The target was N-acetylmuramoyl-L-alanine amidase from Paenibacillus larvae.

Target sequence: MPSFIERIKQAYSEGEEVDMNRTLQLEDWQWKQLYDNMGKAWNAGKFTDWNWMVKIENRCLTVDELAWLNNHILASSL

Starting minibinder sequence: SNLLDALLFILSKIVVAIAEAQEKKEEDPEKAKLLMKAIKKLLKIQDEAEKEAEKIDPNDEKATKKFSKKTAKKAQKVAEEAN

This is the structural model for those sequences.
Amino acid sequence: MPSFIERIKQAYSEGEEVDMNRTLQLEDWQWKQLYDNMGKAWNAGKFTDWNWMVKIENRCLTVDELAWLNNHILASSL
Amino acid sequence: SNLLDALLFILSKIVVAIAEAQEKKEEDPEKAKLLMKAIKKLLKIQDEAEKEAEKIDPNDEKATKKFSKKTAKKAQKVAEEAN
């Protein structure tokens, strides 16, 4: 069974071209929570490049970058 | 659209809660217990959100934005309980 993320990508490509390099479309409060949340992963040593935090602070993190971070943090915690 | 972004946002809370629970397991086991409870609740929210997302027209911008806001608020309340 394809993952839920893959199914959503397929649905969007049928209606329009999906750009995974696009900036995340989050509300102001979601950006702030993402920053605080990823700060916890940083404090836990799950990634070592502070540029990830800079991208979140500047609200320029992309869809594929968040997907990568989620997977990386999970893999580092198993 | 906002469906994918909302689900990735919730997933980020789940994976970070897992990471934090692992880090706290030996040094603060009571905090790790709280985080494990939050992870269970977040997984249920994720499962329900995935089912709800299947019913939403991804081209309906109002519905996708409302879904994103509602789901993210649920996840935030659970995460605050463990923080």
């Amino acid at each position: 069974m394809p993952s839920f993320i893959e199914r959503i990508k397929q649905a969007y490509s049928e209606g329009e071209e999906v750009d995974m390099n696009r900036t995340l479309q989050l509300e102001d409060w979601q950006w702030k929570q993402l920053y605080d949340n990823m700060g916890k992963a940083w404090n836990a040593g799950k990634f070592t490049d502070w540029n990830w935090m800079v991208k979140i602070e500047n609200r320029c993190l992309t869809v594929d970058e968040l997907a990568w971070l989620n997977n990386h943090i999970l893999a580092s915690s198993l | 659209s906002n469906l994918l972004d909302a689900l990735l946002f919730i997933l980020s809370k789940i994976v970070v809660a897992i990471a934090e629970a692992q880090e706290k397991k030996e040094e603060d086991p009571e905090k790790a217990k709280l985080l494990m409870k939050a992870i269970k609740k977040l997984l249920k929210i994720q499962d329900e959100a995935e089912k709800e997302a299947e019913k939403i027209d991804p081209n309906d911008e109002k519905a996708t934005k409302k879904f994103s806001k509602k789901t993210a608020k649920k996840a935030q309340k659970v995460a605050e309980e463990a923080n």

All structures and effects on binding described here were computational predictions, not measurements.

The first mutant carried L3Y, in the binder's first helix, where the leucine only grazed target Y12. Predicted binding was reduced. The tyrosine found no steady partner, and binder A72 lost touch with target W29. A larger ring apparently could not take advantage of the nearby target tyrosine, and the starting design remained the baseline.

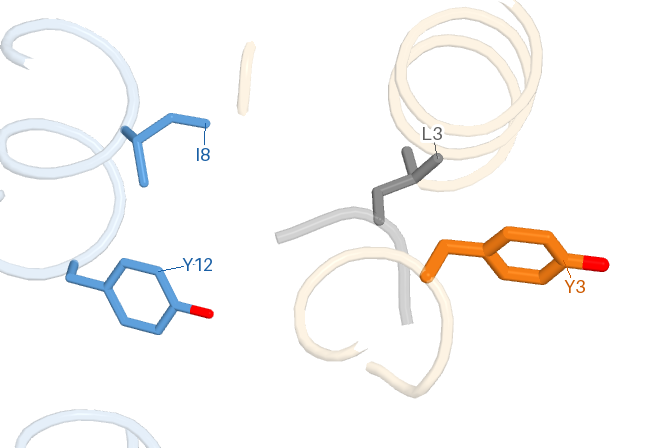
L3Y near target I8 and Y12, with the old side chain in gray, the new one in orange and target residues in blue. These views use one predicted model apiece and draw its polar contacts as dashes; the text counts only contacts that most of the models share.

The next mutant combined S1A, L8N and E20Y. Binder S1 had made a backbone hydrogen bond to target R22. In the first helix, L8 had rested against target L66 and A67 with a backbone hydrogen bond to N70, and E20 had touched target K40. The combination was predicted to weaken binding and was dropped. A1 kept its hydrogen bond, but N8 retained only target L66 and Y20 had no stable contact. A polar amide facing a hydrophobic patch was a plausible cause, though the mutations were not separated.

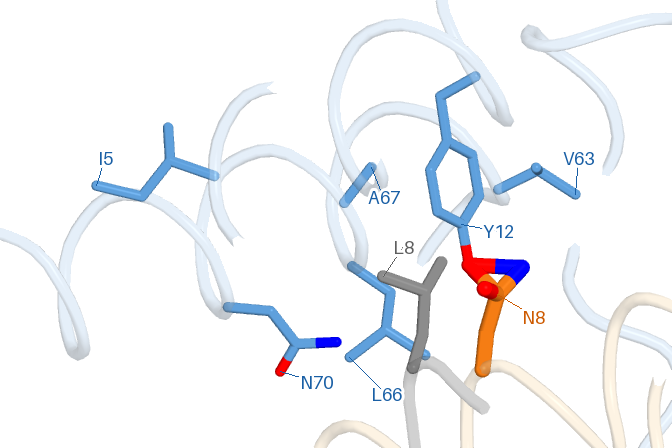
L8N beside target Y12, V63, L66, A67 and N70.

L3F returned to the binder leucine at the edge of target Y12. Predicted affinity was lower, and the baseline stood. Like tyrosine, phenylalanine made no lasting contact, suggesting that the ring, more than the hydroxyl, was the poor fit.

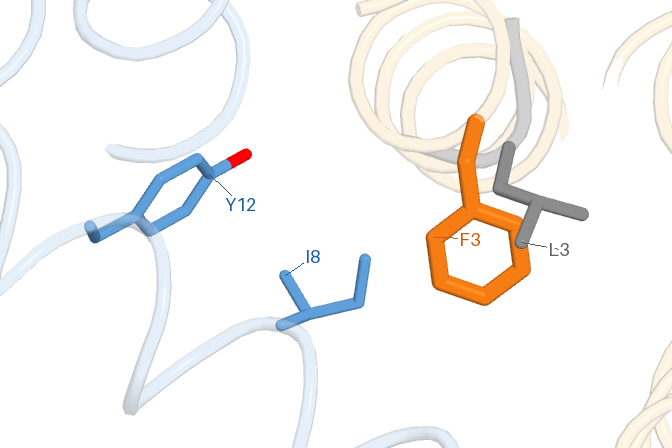
L3F near target I8 and Y12.

F9Q replaced a first-helix ring that lay against target Q30, Q33 and L34. Predicted binding was improved, and this mutant became the baseline. The glutamine hydrogen-bonded to the backbone of target Q30. Elsewhere, binder L4 reached target Y12 and binder S12 bonded to target N70, while binder K13 lost its bond to target Q33. This partly polar site seemed able to reward hydrogen bonding as an alternative to aromatic packing.

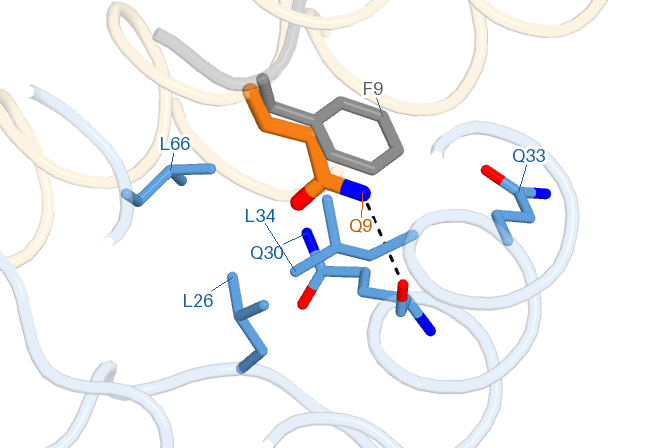
F9Q among target L26, Q30, Q33, L34 and L66.

Q9A, I18L and E20D came together in the first helix. Binder Q9 had held the bond to target Q30, I18 had brushed target L74 and S77, and E20 had touched target K40. Predicted affinity was much lower, so none was kept. A9 touched target L26 instead, L18 still skimmed L74, and D20 had no steady partner. The binder's N-terminal end rearranged its contacts, and its V16 and A19 lost target K40 and K46. Shortening the side chains at positions 9 and 20 may have loosened the helix's hold.

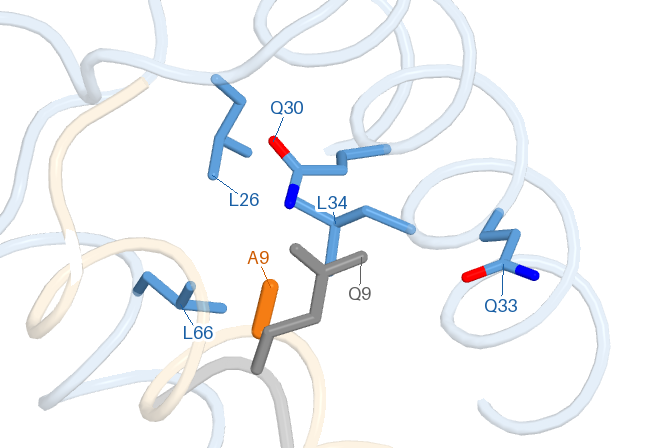
Q9A among target L26, Q30, Q33, L34 and L66.

K69Y altered a lysine in the binder's third helix that formed a salt bridge with target E27 and leaned on W29. Predicted binding was essentially unchanged, and the baseline kept lysine. The tyrosine still met target W29 but gave up the salt bridge, so either that bridge contributed little or the ring made up for it.

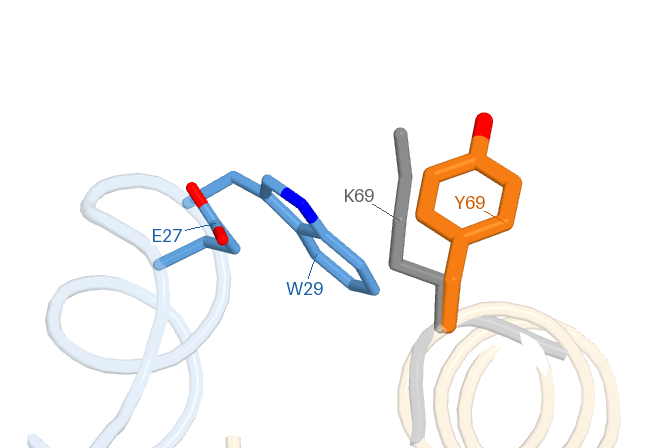
K69Y beside target E27 and W29.

Another mutant joined E20M, E23L and A72E. Binder E20 and E23 had touched target K40 and A44, while A72, in the third helix, sat against target W29. These mutations were predicted to diminish binding sharply and were discarded. The model could not place the binder reliably, so no new contacts could be read. Crowding a charged glutamate against the tryptophan was one possible cause.

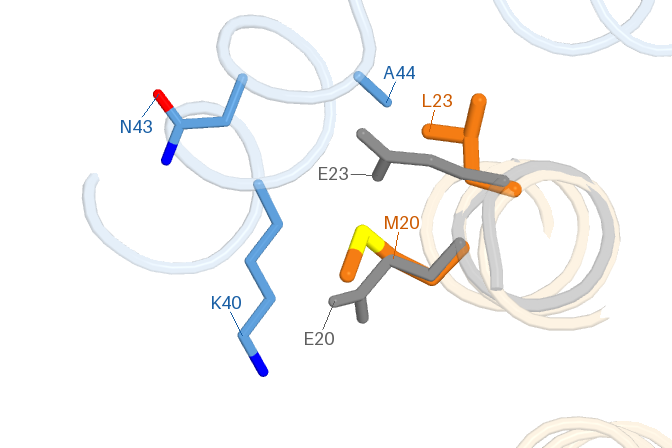
E23L and E20M, laid onto the earlier design's pose, near target K40, N43 and A44.

S1F, L8A and E50D changed the binder serine bonded to target R22, the leucine against target L66 and A67, and a second-helix glutamate paired with target R7. Predicted binding fell steeply, and the baseline stayed. The binding arrangement was uncertain, but alanine would be expected to leave a gap at the hydrophobic patch, and aspartate has less reach toward the arginine.

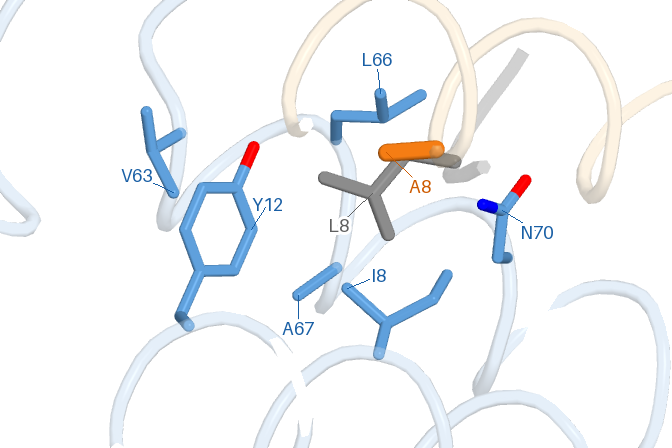
L8A amid target I8, Y12, V63, L66, A67 and N70.

L4K, L8Q and Q46W followed. Binder L4 had contacted target Y12 and V63, L8 had covered target L66 and A67, and Q46, in the second helix, had touched target F4. This mutant was set aside with far lower predicted affinity. No dependable complex emerged. Burying a charge and an amide in place of two leucines would probably be costly, although the bulky tryptophan could also have interfered.

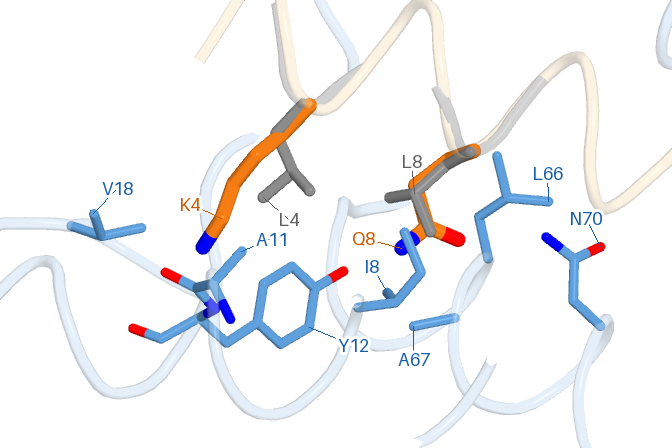
L8Q and L4K, overlaid on the earlier design's pose, near target I8, Y12, L66, A67 and N70.

V15S, V16Q and A72S replaced small nonpolar binder residues with polar ones. V15 had nestled against target N70, I73 and L74, V16 against target N37 and K40, and A72 against target W29. The set was predicted to weaken binding greatly and was not retained. The binder's position was unresolved, leaving lost hydrophobic packing as a reasonable guess.

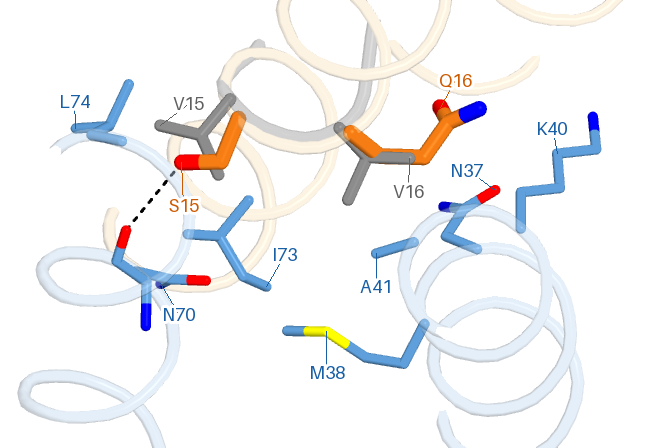
V16Q and V15S facing target N37, K40, N70, I73 and L74.

In the mutant with S1D, L7V and L8V, binder S1 had bonded to target R22, L7 had lacked a steady contact, and L8 had lain on target L66 and A67. Predicted binding was strongly reduced, leaving the baseline in place. Again the model gave no trustworthy placement. Valine is shorter than leucine and less favorable in helices, so both fit and helix stability may have suffered.

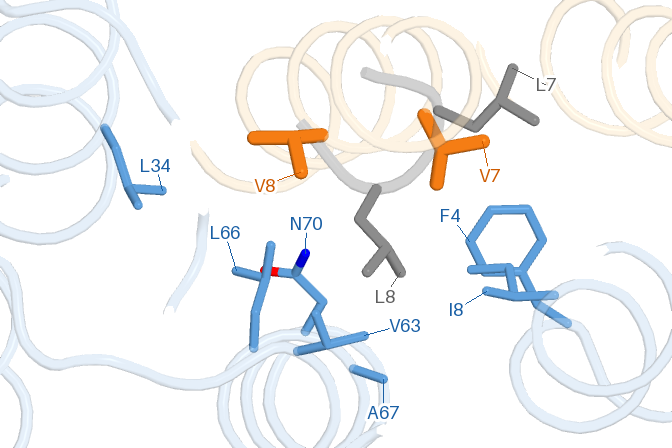
L8V and L7V near target F4, I8, V63, L66, A67 and N70.

K13L, Q22L and K33E were tried next. In the first helix, binder K13 had only skimmed target Q33 and N37, and Q22 had touched target S77 and hydrogen-bonded to its backbone. Binder K33, in the second helix, had no regular partner. Together they were predicted to boost binding and were all carried into a new baseline. L13 settled against target Q33 and N37, L22 stayed on target S77, and E33 made no steady contact. Binder Q9 gained a bond to target Q33, although binder S1 lost target R22 and binder S12 and V15 lost target N70. Leucine may have fitted the carbon portions of these polar residues well, but no mutation could be credited alone.

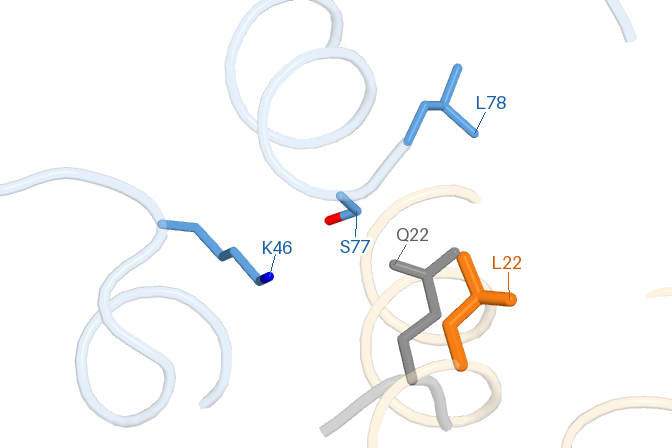
Q22L beside target K46, S77 and L78.

D5E, L7Q and Q76L made up the following mutant. Binder D5 had formed a salt bridge with target R22, touched L24 and bonded to the backbone of Q25. Binder L7 had grazed target I8, and Q76, in the third helix, had met target W29 and Q33. Predicted affinity dropped substantially, and the mutant was rejected. Yet E5 kept the aspartate's contacts and added target L26, and L76 kept the same partners. Q7 had no steady contact and binder L13 lost target Q33, but these small shifts did not explain so large a decline.

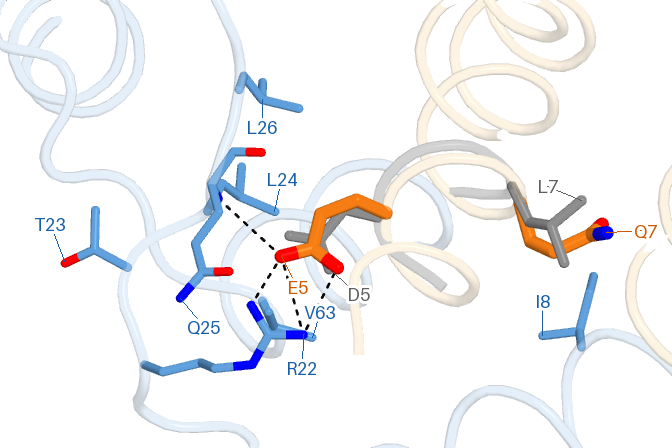
D5E and L7Q near target I8, R22, L24, Q25 and L26.

I18P, L34K and K73E touched each of the binder's helices. I18 had contacted target L74, L34 had no consistent target partner, and K73 had lain against target W29. Predicted binding was greatly diminished, so the baseline held. The complex could not be modelled with confidence. Proline cannot donate a helical backbone hydrogen bond and may have distorted the first helix, though the altered charges could also have mattered.

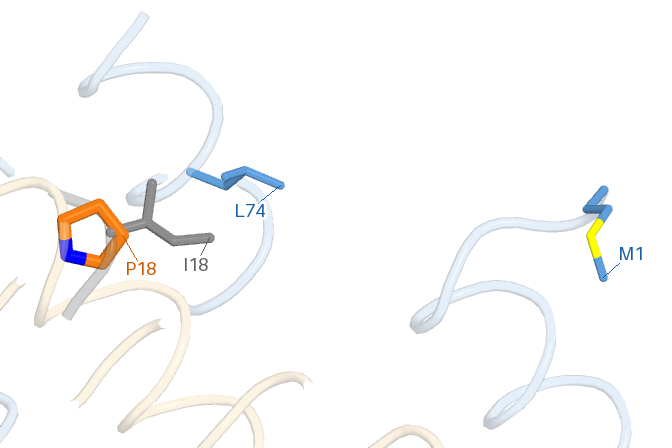
I18P near target M1 and L74.

V15W, on its own, enlarged the binder valine that sat against target I73 and L74. It was predicted to weaken binding severely and was not adopted. The tryptophan touched target N70 and L74 but lost I73. Binder L11 lost target N70, while binder N2 gained a bond to target R22. The site appeared too tight for a large ring.

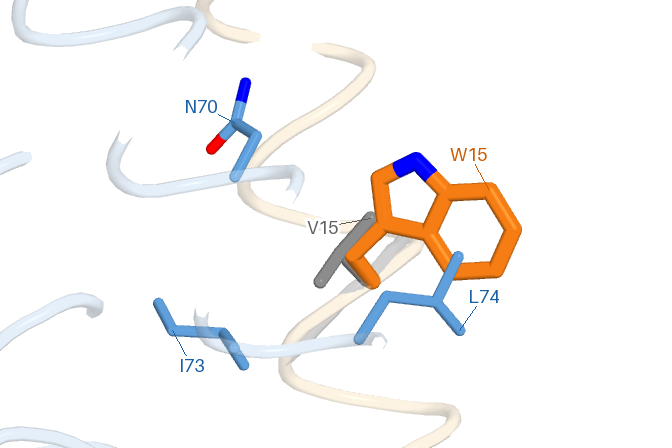
V15W against target N70, I73 and L74.

E50S shortened the binder glutamate that formed a salt bridge with target R7. Predicted affinity was lower, and glutamate stayed. Serine scarcely reached the arginine, and a regained bond between binder S12 and target N70 did not compensate. Either the missing charge or the missing length could have been responsible.

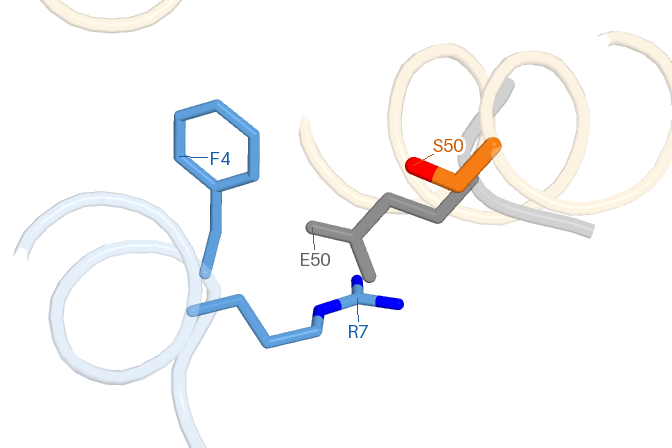
E50S near target F4 and R7.

A6Y, Q9F and E20Q all fell in the first helix. Binder A6 had no steady partner, Q9 had hydrogen-bonded to target Q30 and Q33, and E20 had only brushed target K40. The trio was predicted to strengthen binding and became the baseline. Y6 reached target L26 and Q30, the restored F9 spread across target W29, Q30, Q33 and L34, and Q20 rested on target K40. Binder D5, V15 and S68 also gained contacts with target Q25, N70 and Q30, respectively. Because glutamine had earlier outperformed phenylalanine at position 9, either the neighboring mutations now favored the ring or their gains outweighed its cost.

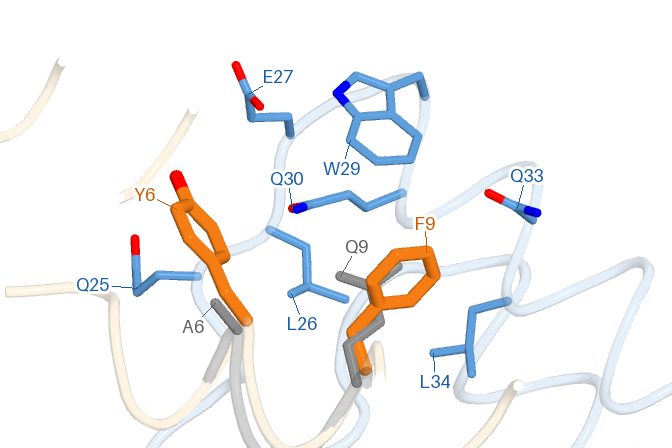
Q9F and A6Y alongside target L26, W29, Q30, Q33 and L34.

E50L revisited the binder glutamate, which now touched target F4 as well as pairing with R7. Predicted binding stayed about the same, and the baseline was retained. Leucine lay against both target residues without a salt bridge. Set beside the serine result, this suggested that enough bulk to reach them could substitute for the charge.

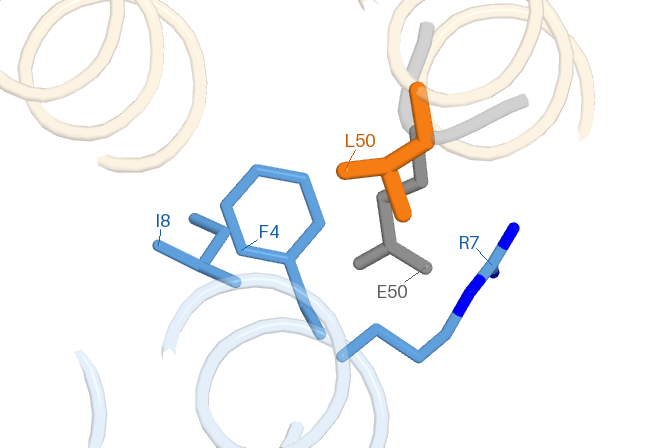
E50L beside target F4, R7 and I8.

The best design overall differed from the start by A6Y, K13L, E20Q, Q22L and K33E, with position 9 back at phenylalanine. Its predicted binding was greatly improved over the starting design, and its interface was modelled with confidence.

Final sequence: SNLLDYLLFILSLIVVAIAQALEKKEEDPEKAELLMKAIKKLLKIQDEAEKEAEKIDPNDEKATKKFSKKTAKKAQKVAEEAN

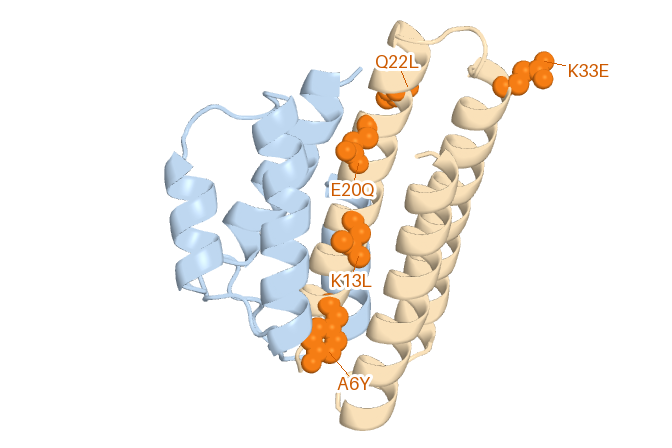
The whole final complex, with the target in pale blue, the binder in pale orange and side chains that differ from the start as orange spheres.

For this target, the predictions favored an intact first helix with well-sized hydrophobic side chains. Binder L4 and L8 covered the patch formed by target F4, I8, V63, L66 and A67. Every mutant that replaced L8 had lower predicted affinity, though each carried other mutations too. Compact valines at binder positions 15 and 16 suited the surface around target N37, N70, I73 and L74. Binder position 9 accepted glutamine or phenylalanine depending on context, and Y6, L13, Q20 and L22 were favored as members of combinations.

Around this core, binder D5 paired with target R22, and position 50 did best with a side chain able to reach target R7, whether glutamate or leucine. The third helix met target W29 through A72 and position 69, where lysine and tyrosine did about equally well. The predictions argued against aromatic rings at binder position 3, tryptophan at 15 and serine at 50. Less directly, they also discouraged polar or smaller replacements for the core hydrophobic residues, polar residues at 72, and proline within the first helix.